# Nanobody design against a cobalt ABC transporter substrate-binding protein

Target, a cobalt ABC transporter substrate-binding protein (possibly one domain of it): MKKTLSLAIAALSLTATAQAHQVWIEQPAGKPPVIRFGEFAENLREASPGYLDSFGKMSATLITAKGEAPLTVTKAADGFTLSGKVDKKDGLVAESPMSALRKFKQGGGEALETWFQMSARYVPTTAAAVAPKLVMDIVPTGQAGEFEVVLKGQPLPKAKLVAMVDSGWEQTAYTDAQGKARFVLPWKTQYVLRAMHIDRTPGERPAANGPEHYDAIGYVSTLTFVKPDGVAPLPAAPVRPPNKLPAAAAPAAPAAAAPAAPAAAAPAK

Starting binder, a nanobody (VHH): QVQLVESGGGLVQVGGSLRLSCVVSGSVYGIESMGWYRQAPGKRREMVADIYSNGDTDYAGSVKGRFTISRDNAKKTSYLQMNNVKPEDTGVYYCRLLSPKDYWGQGTQVTVSS

Co-folded model of the target and the binder:
Amino acid sequence: MKKTLSLAIAALSLTATAQAHQVWIEQPAGKPPVIRFGEFAENLREASPGYLDSFGKMSATLITAKGEAPLTVTKAADGFTLSGKVDKKDGLVAESPMSALRKFKQGGGEALETWFQMSARYVPTTAAAVAPKLVMDIVPTGQAGEFEVVLKGQPLPKAKLVAMVDSGWEQTAYTDAQGKARFVLPWKTQYVLRAMHIDRTPGERPAANGPEHYDAIGYVSTLTFVKPDGVAPLPAAPVRPPNKLPAAAAPAAPAAAAPAAPAAAAPAK
Amino acid sequence: QVQLVESGGGLVQVGGSLRLSCVVSGSVYGIESMGWYRQAPGKRREMVADIYSNGDTDYAGSVKGRFTISRDNAKKTSYLQMNNVKPEDTGVYYCRLLSPKDYWGQGTQVTVSS
């Protein structure tokens, strides 16, 4: 449980959730690839209607030896299905902004109106270096267990990079001055690596009633791959059901009566 | 399909009171929060008050103690009670709904006159 403000966090869990939640790409056998939103290591996949409805336009690109091609993205009940012929030996990238600004509090400071940008990469192998493409990207370097985090075309030093498997096993590493981090990855299974970075450069975005100010952009990016060798994995963590939006009819205690505004005092006699 | 309609704006004298209402029409699956934002001439839009589904509230420091946000879930309505208004409270007030996308009303003008 994250301690963000200690308020009824279920109502605000998406703000903390956007910090912890990620998108990632799955390649189920015999089915189209799917982009999930949730917590990979907790076996939590958000649904529509629900928190899967948090995104602006989701885009996806197929990466092959011959070049790149856009993929059609279709929202389903529990993820975004990618249409088109996708070979498991091809790469994939996906990205979407979240549609609402979210309050984000880091280190006990003032909450920032933050525009989160979610992205995911799938690579068919980590044995070869991959050129970055996403605004924030996580790519293999070609060295065993070594990955690079890139932001806006530059290595991102001191970034926290978390490697996860679906049993709940996690490992944390921090990138060095060249944006590289190294893991010991023991399991023969699917891994999802996640990084987050808050860019505190404020800006404006188009919105329904004119430009909307944001204090920061929050990048949350993943890399998915299957390690073909290693120790047999532990069982997946129990399925967590998707979170529900807070019910409109919460039985809130009546707001403690704020002192009535001082009635315009009758003139003292 | 989801629309937010503000009402209750207008002219109010310094020290006076005004009550804004925002009615949500259309279907929503649930509500994370409802809020009020304002934009004064020459300033960016700023948060005034938020109310969460559990009843918790947040206020901008400039309005704390003077403004009260509340909601009526059965009517899908939020209210902003503005007391002891100051000239600095002049602006266009927008209703916001978070579910999990955000929705905005078109705004209602509040003008505080001396």

The site includes the target's helical Y51 and D53, loop residues P49 and L245, and a stretch from A100 to K103 that enters a strand. The binder starts with CDR1 near target P49, Y51 and L245, CDR2 at target K103, CDR3 along target A100 to R102, and its framework against target N209 and H213. Residues are numbered sequentially along each chain, without an antibody numbering scheme.

All structures and binding outcomes here are computed predictions, and none has been measured. Each round tests a mutation on the working design, the best one up to that point.

## Round 1: G30->L

Binder G30, in CDR1, only grazes target L245 and P246. With leucine in its place, the design ranks better, and the mutation is carried forward.

L30 packs against target L245, probably supplying hydrophobic contact that glycine cannot. The pose also shifts. Binder Y37 gains hydrogen bonds to target K103 and E113, and binder R96 nears the similarly charged K103. Binder Y52 loses its bond to K103, and the framework lets go of target N209.

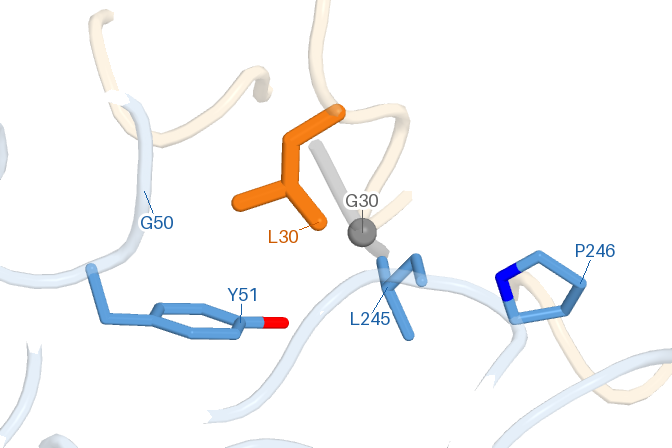
G30->L beside target G50, Y51, L245 and P246, with the old side chain gray, the new one orange and target residues blue. Only one of the repeated predictions is pictured each time, with dashes for its possible hydrogen bonds; the text goes by what most predictions agree on, which may be fewer bonds.

## Round 2: P100->N

Binder P100, in CDR3, rests against target Y51, D53 and S54, and its backbone hydrogen-bonds to target R102. The predicted effect of asparagine is strongly negative, so proline stays.

No reliable pose emerges. A polar amide may be a poor substitute for a compact, nonpolar ring in this spot.

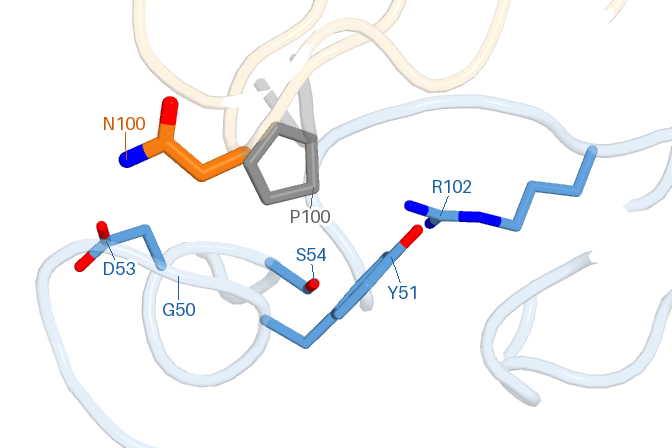
P100->N laid onto the earlier pose, with target G50, Y51, D53, S54 and R102.

## Round 3: P100->A

The same proline, lying against target Y51, D53 and S54, now becomes alanine. This variant is superior by the score and becomes the working design.

Binder A100 still packs against target Y51 and D53, and its backbone bonds to target S54 as well as R102. Alanine keeps a small nonpolar contact while freeing the backbone NH that proline lacks, which may explain the gain. In the shifted pose, the backbone of binder S99 bonds to target R102, and binder D58 forms a salt bridge with target K103. Binder Y37 and R96 move away from K103, and binder E32 stops packing on target Y51.

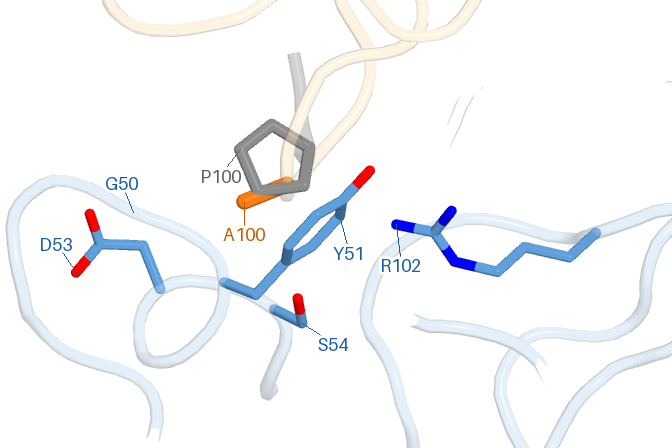
P100->A with target G50, Y51, D53, S54 and R102.

## Round 4: L30->N

Binder L30 now sits against target G50, Y51 and L245. Asparagine ranks far worse and is dropped.

The variant cannot be placed with confidence. Asparagine is close to leucine in size, so its polarity is the likely problem on this largely hydrophobic patch.

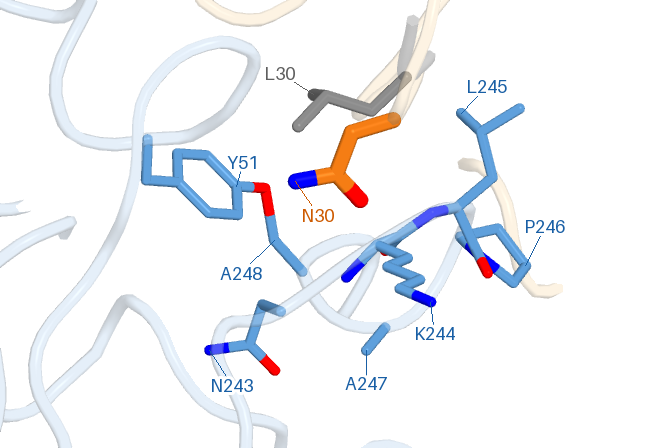
L30->N laid onto the earlier pose, with target Y51 and N243 through A248.

## Round 5: A100->G

Binder A100 touches target Y51 and D53, with backbone bonds to target S54 and R102. Changing it to glycine is predicted to weaken binding greatly, and alanine is retained.

There is no dependable pose to inspect. Glycine removes the methyl group and loosens the backbone, and either change could unsettle this part of CDR3.

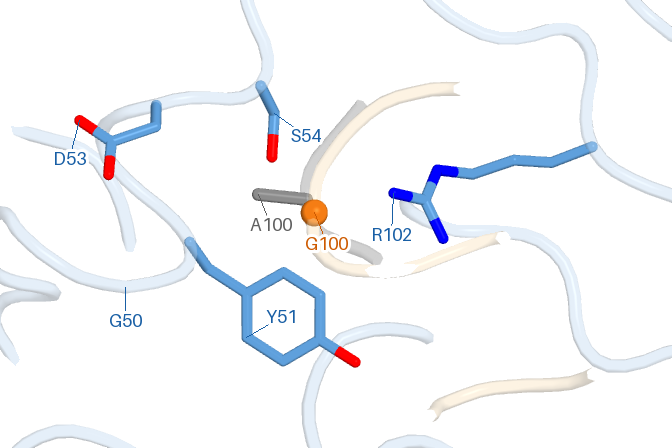
A100->G laid onto the earlier pose, with target G50, Y51, D53, S54 and R102.

## Round 6: L30->I

Isoleucine replaces binder L30, which contacts target G50, Y51 and L245. The ranking is essentially unchanged, and the working design keeps leucine.

In a shifted pose, I30 packs against target G50 and Y51 but no longer L245, which instead makes a backbone-to-backbone hydrogen bond with binder Y29. The patch appears to accept either shape of aliphatic side chain.

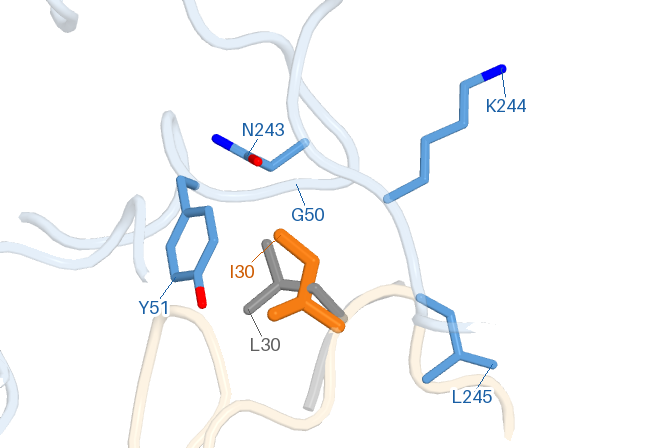
L30->I with the old binder laid onto the new pose, beside target G50, Y51 and N243 through L245.

## Round 7: S53->D

Binder S53, in CDR2, has no consistent contact with the target in the working design. The predicted effect of aspartate is positive, and it joins L30 and A100 in the working design.

Binder D53 merely brushes target A257, which does little to explain the result. The benefit may come through the accompanying shift in pose: binder Y37 regains its hydrogen bond to target K103 and binder L98 packs against target R102, although binder D58 loses its salt bridge to K103.

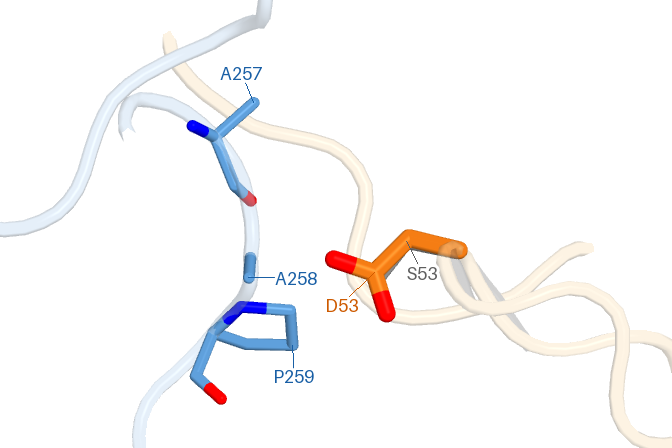
S53->D with the old binder laid onto the new pose, beside target A257, A258 and P259.

## Round 8: S99->F

Binder S99, in CDR3, reaches target R102 through a backbone hydrogen bond. The phenylalanine variant is far inferior by the score and is set aside.

It yields no trustworthy pose. Since the serine's contact is through its backbone, the contacts do not explain the loss. A bulky ring might disturb the shape of CDR3.

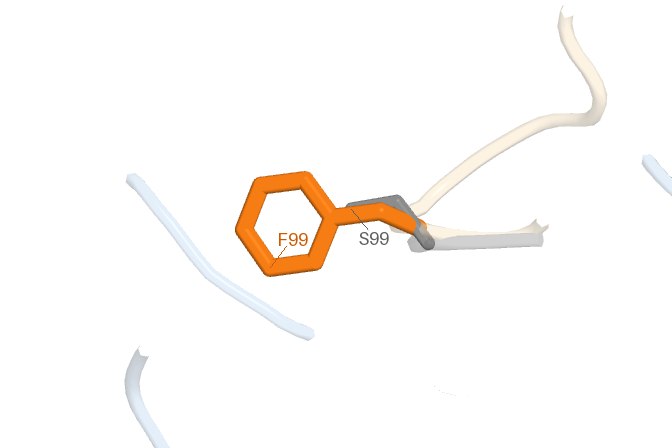
S99->F laid onto the earlier pose, with no target residue near enough to draw.

## Round 9: A100->F

Binder A100 now packs against target Y51, D53 and S54 and keeps its backbone bonds to target S54 and R102. Phenylalanine ranks much worse, leaving alanine in place.

The prediction settles on no convincing pose. The ring is probably too large for the space. Taken with proline, asparagine and glycine, this suggests a position that needs a side chain, but a small, nonpolar one.

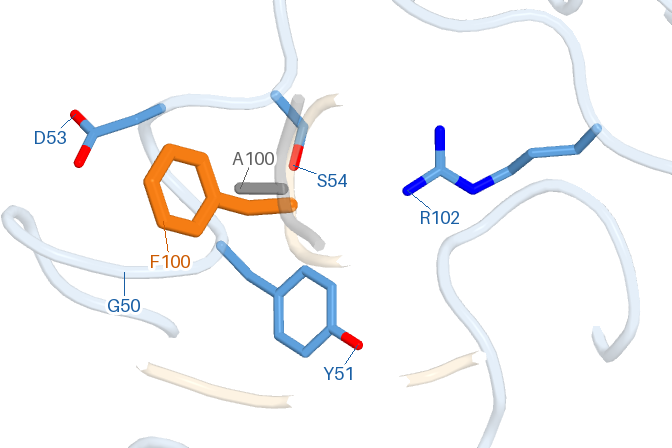
A100->F with target G50, Y51, D53, S54 and R102.

## Round 10: D102->S

Binder D102, in CDR3, packs against target A100 and lies near target E212, another negative charge. Serine is predicted to weaken binding, so aspartate remains.

The pose shifts, and S102 makes only glancing contact with target A100. Removing the like-charge pairing might have been expected to help, but the lost packing, or some role of aspartate in shaping the loop, seems to matter more.

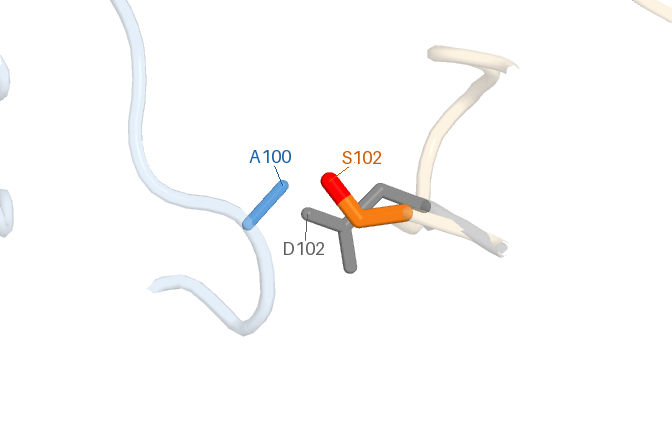
D102->S with the old binder laid onto the new pose, beside target A100.

## Round 11: D50->N

Binder D50, in CDR2, forms a salt bridge with target K103. Its neutral counterpart, asparagine, is inferior by the score and is not kept.

N50 has no lasting target contact. Binder Y37 also loses its bond to target K103 and binder L30 leaves target G50, while binder Y29 gains packing on target L245. Because the side chain barely changes size, the missing negative charge is the likely cause.

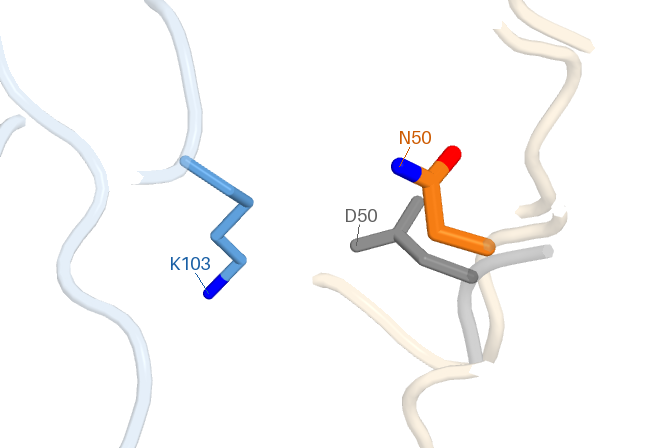
D50->N with target K103.

## Round 12: L30->N

This mutation is tested again, now in the design carrying binder D53, where binder L30 packs against target G50 and Y51. The predicted effect is strongly negative, and leucine stays.

This time there is a pose, though a shifted one. N30 touches target Y51 and hydrogen-bonds to the backbone of target L245. Binder D58 regains its salt bridge to target K103, but the binder's Y37 bond to K103 and its L98 packing on target R102 disappear. The new polar contacts apparently cannot make up for these losses and the missing hydrophobic side chain.

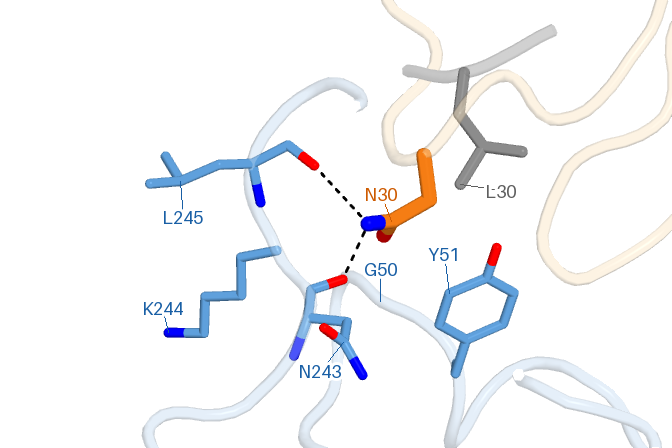
L30->N with target G50, Y51 and N243 through L245.

## Round 13: E32->F

Binder E32, in CDR1, hydrogen-bonds to target Y51 and forms a salt bridge with target R102. With phenylalanine the design ranks far worse, so glutamate is retained.

No pose is predicted with confidence. A phenyl ring can make neither polar interaction, and its bulk may add to the cost.

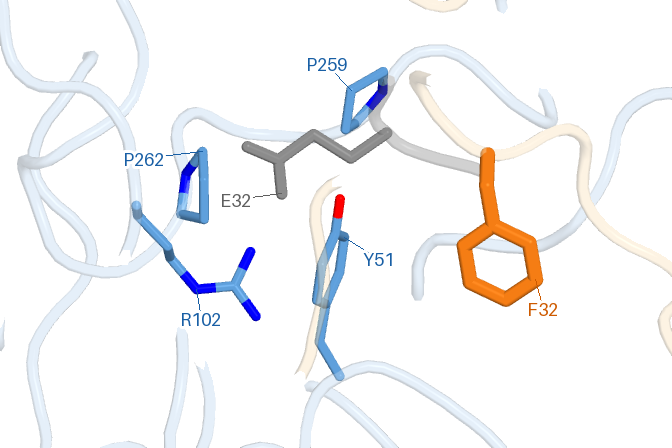
E32->F laid onto the earlier pose, with target Y51, R102, P259 and P262.

## Round 14: R96->D

Binder R96, in CDR3, hydrogen-bonds to the backbone of target L101 while sitting near the positive target K103. Reversing its charge is predicted to weaken binding sharply, and the working design is unchanged.

The variant has no reliable pose. Although aspartate could complement target K103, it is much shorter and cannot donate arginine's hydrogen bond. It may also be repelled by target E113 nearby.

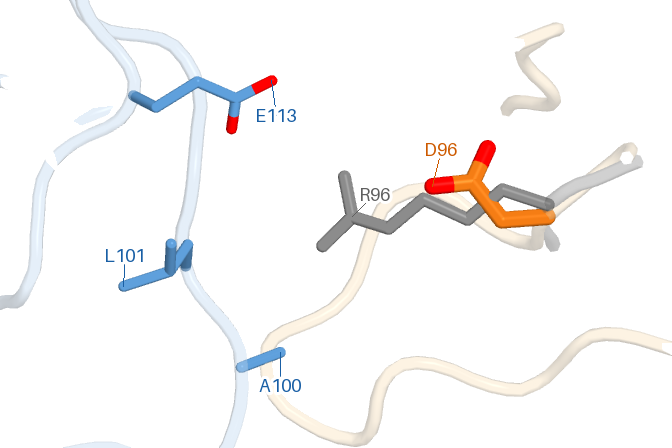
R96->D laid onto the earlier pose, with target A100, L101 and E113.

## Round 15: D50->F

Binder D50, the salt-bridge partner of target K103, becomes phenylalanine. By the score the result is greatly inferior, and it is discarded.

F50 packs against target K103 in a shifted pose, but binder Y37 and M47 both lose contact with that lysine. A new salt bridge from binder R96 to target E113 does not compensate. As with asparagine, the lost charge probably matters, and the ring's bulk may explain the steeper drop.

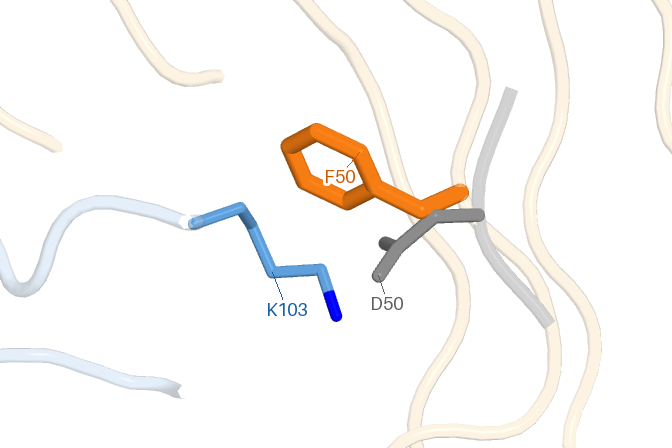
D50->F with target K103.

## Round 16: L30->G

Binder L30, packed against target G50 and Y51, reverts to the starting glycine. The design ranks worse, so leucine is kept.

G30 only skims target L245, P246 and A248. As the pose shifts, binder Y29 packs against target G50 and L245, and binder I31 makes a backbone bond with target P246. However, binder Y37 loses its bonds to target K103 and E113, and binder M47 leaves K103. This suggests that leucine still helps, perhaps by holding the binder in a pose that suits its framework contacts.

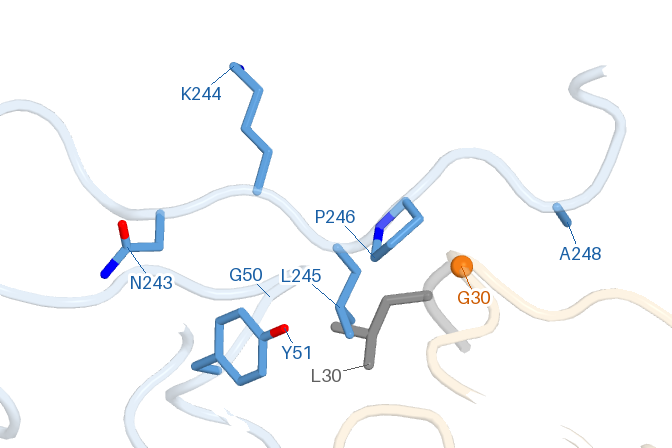
L30->G with target G50, Y51, N243 through P246, and A248.

## Final design

The best design overall carries G30->L/S53->D/P100->A: QVQLVESGGGLVQVGGSLRLSCVVSGSVYLIESMGWYRQAPGKRREMVADIYDNGDTDYAGSVKGRFTISRDNAKKTSYLQMNNVKPEDTGVYYCRLLSAKDYWGQGTQVTVSS

It ranks far better than the start, and its predicted interface is moderately confident.

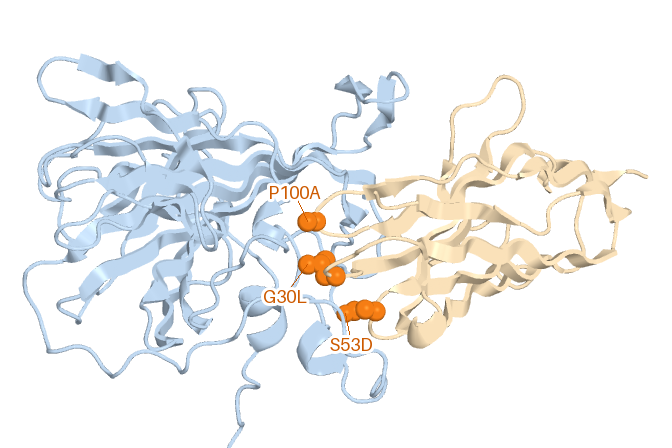
The whole final complex, with the target pale blue, the binder pale orange and side chains that differ from the start as orange spheres.

## What this target wants from a binder

Around target Y51, the predictions favor nonpolar side chains of the proper size. Binder position 30 does best with leucine or isoleucine, worse with glycine and far worse with asparagine. Binder position 100 favors alanine, which packs against the target helix while its backbone bonds to target S54 and R102. Proline ranks lower there, and glycine, asparagine and phenylalanine far lower.

At the target's basic residues, the predictions favor acidic partners: binder E32 for R102 and binder D50 for K103. Binder R96 and D102 are worth keeping despite their like-charged neighbors, and aspartate is preferred to serine at binder position 53, perhaps indirectly. In the final model, binder Y37, R44, M47 and D58 extend the interface over target K103, K105, E113 and H213, though none was mutated.

The predictions argue against removing the salt bridges at binder positions 32 and 50, and against adding aromatic bulk: phenylalanine ranks far worse at binder positions 32, 50, 99 and 100.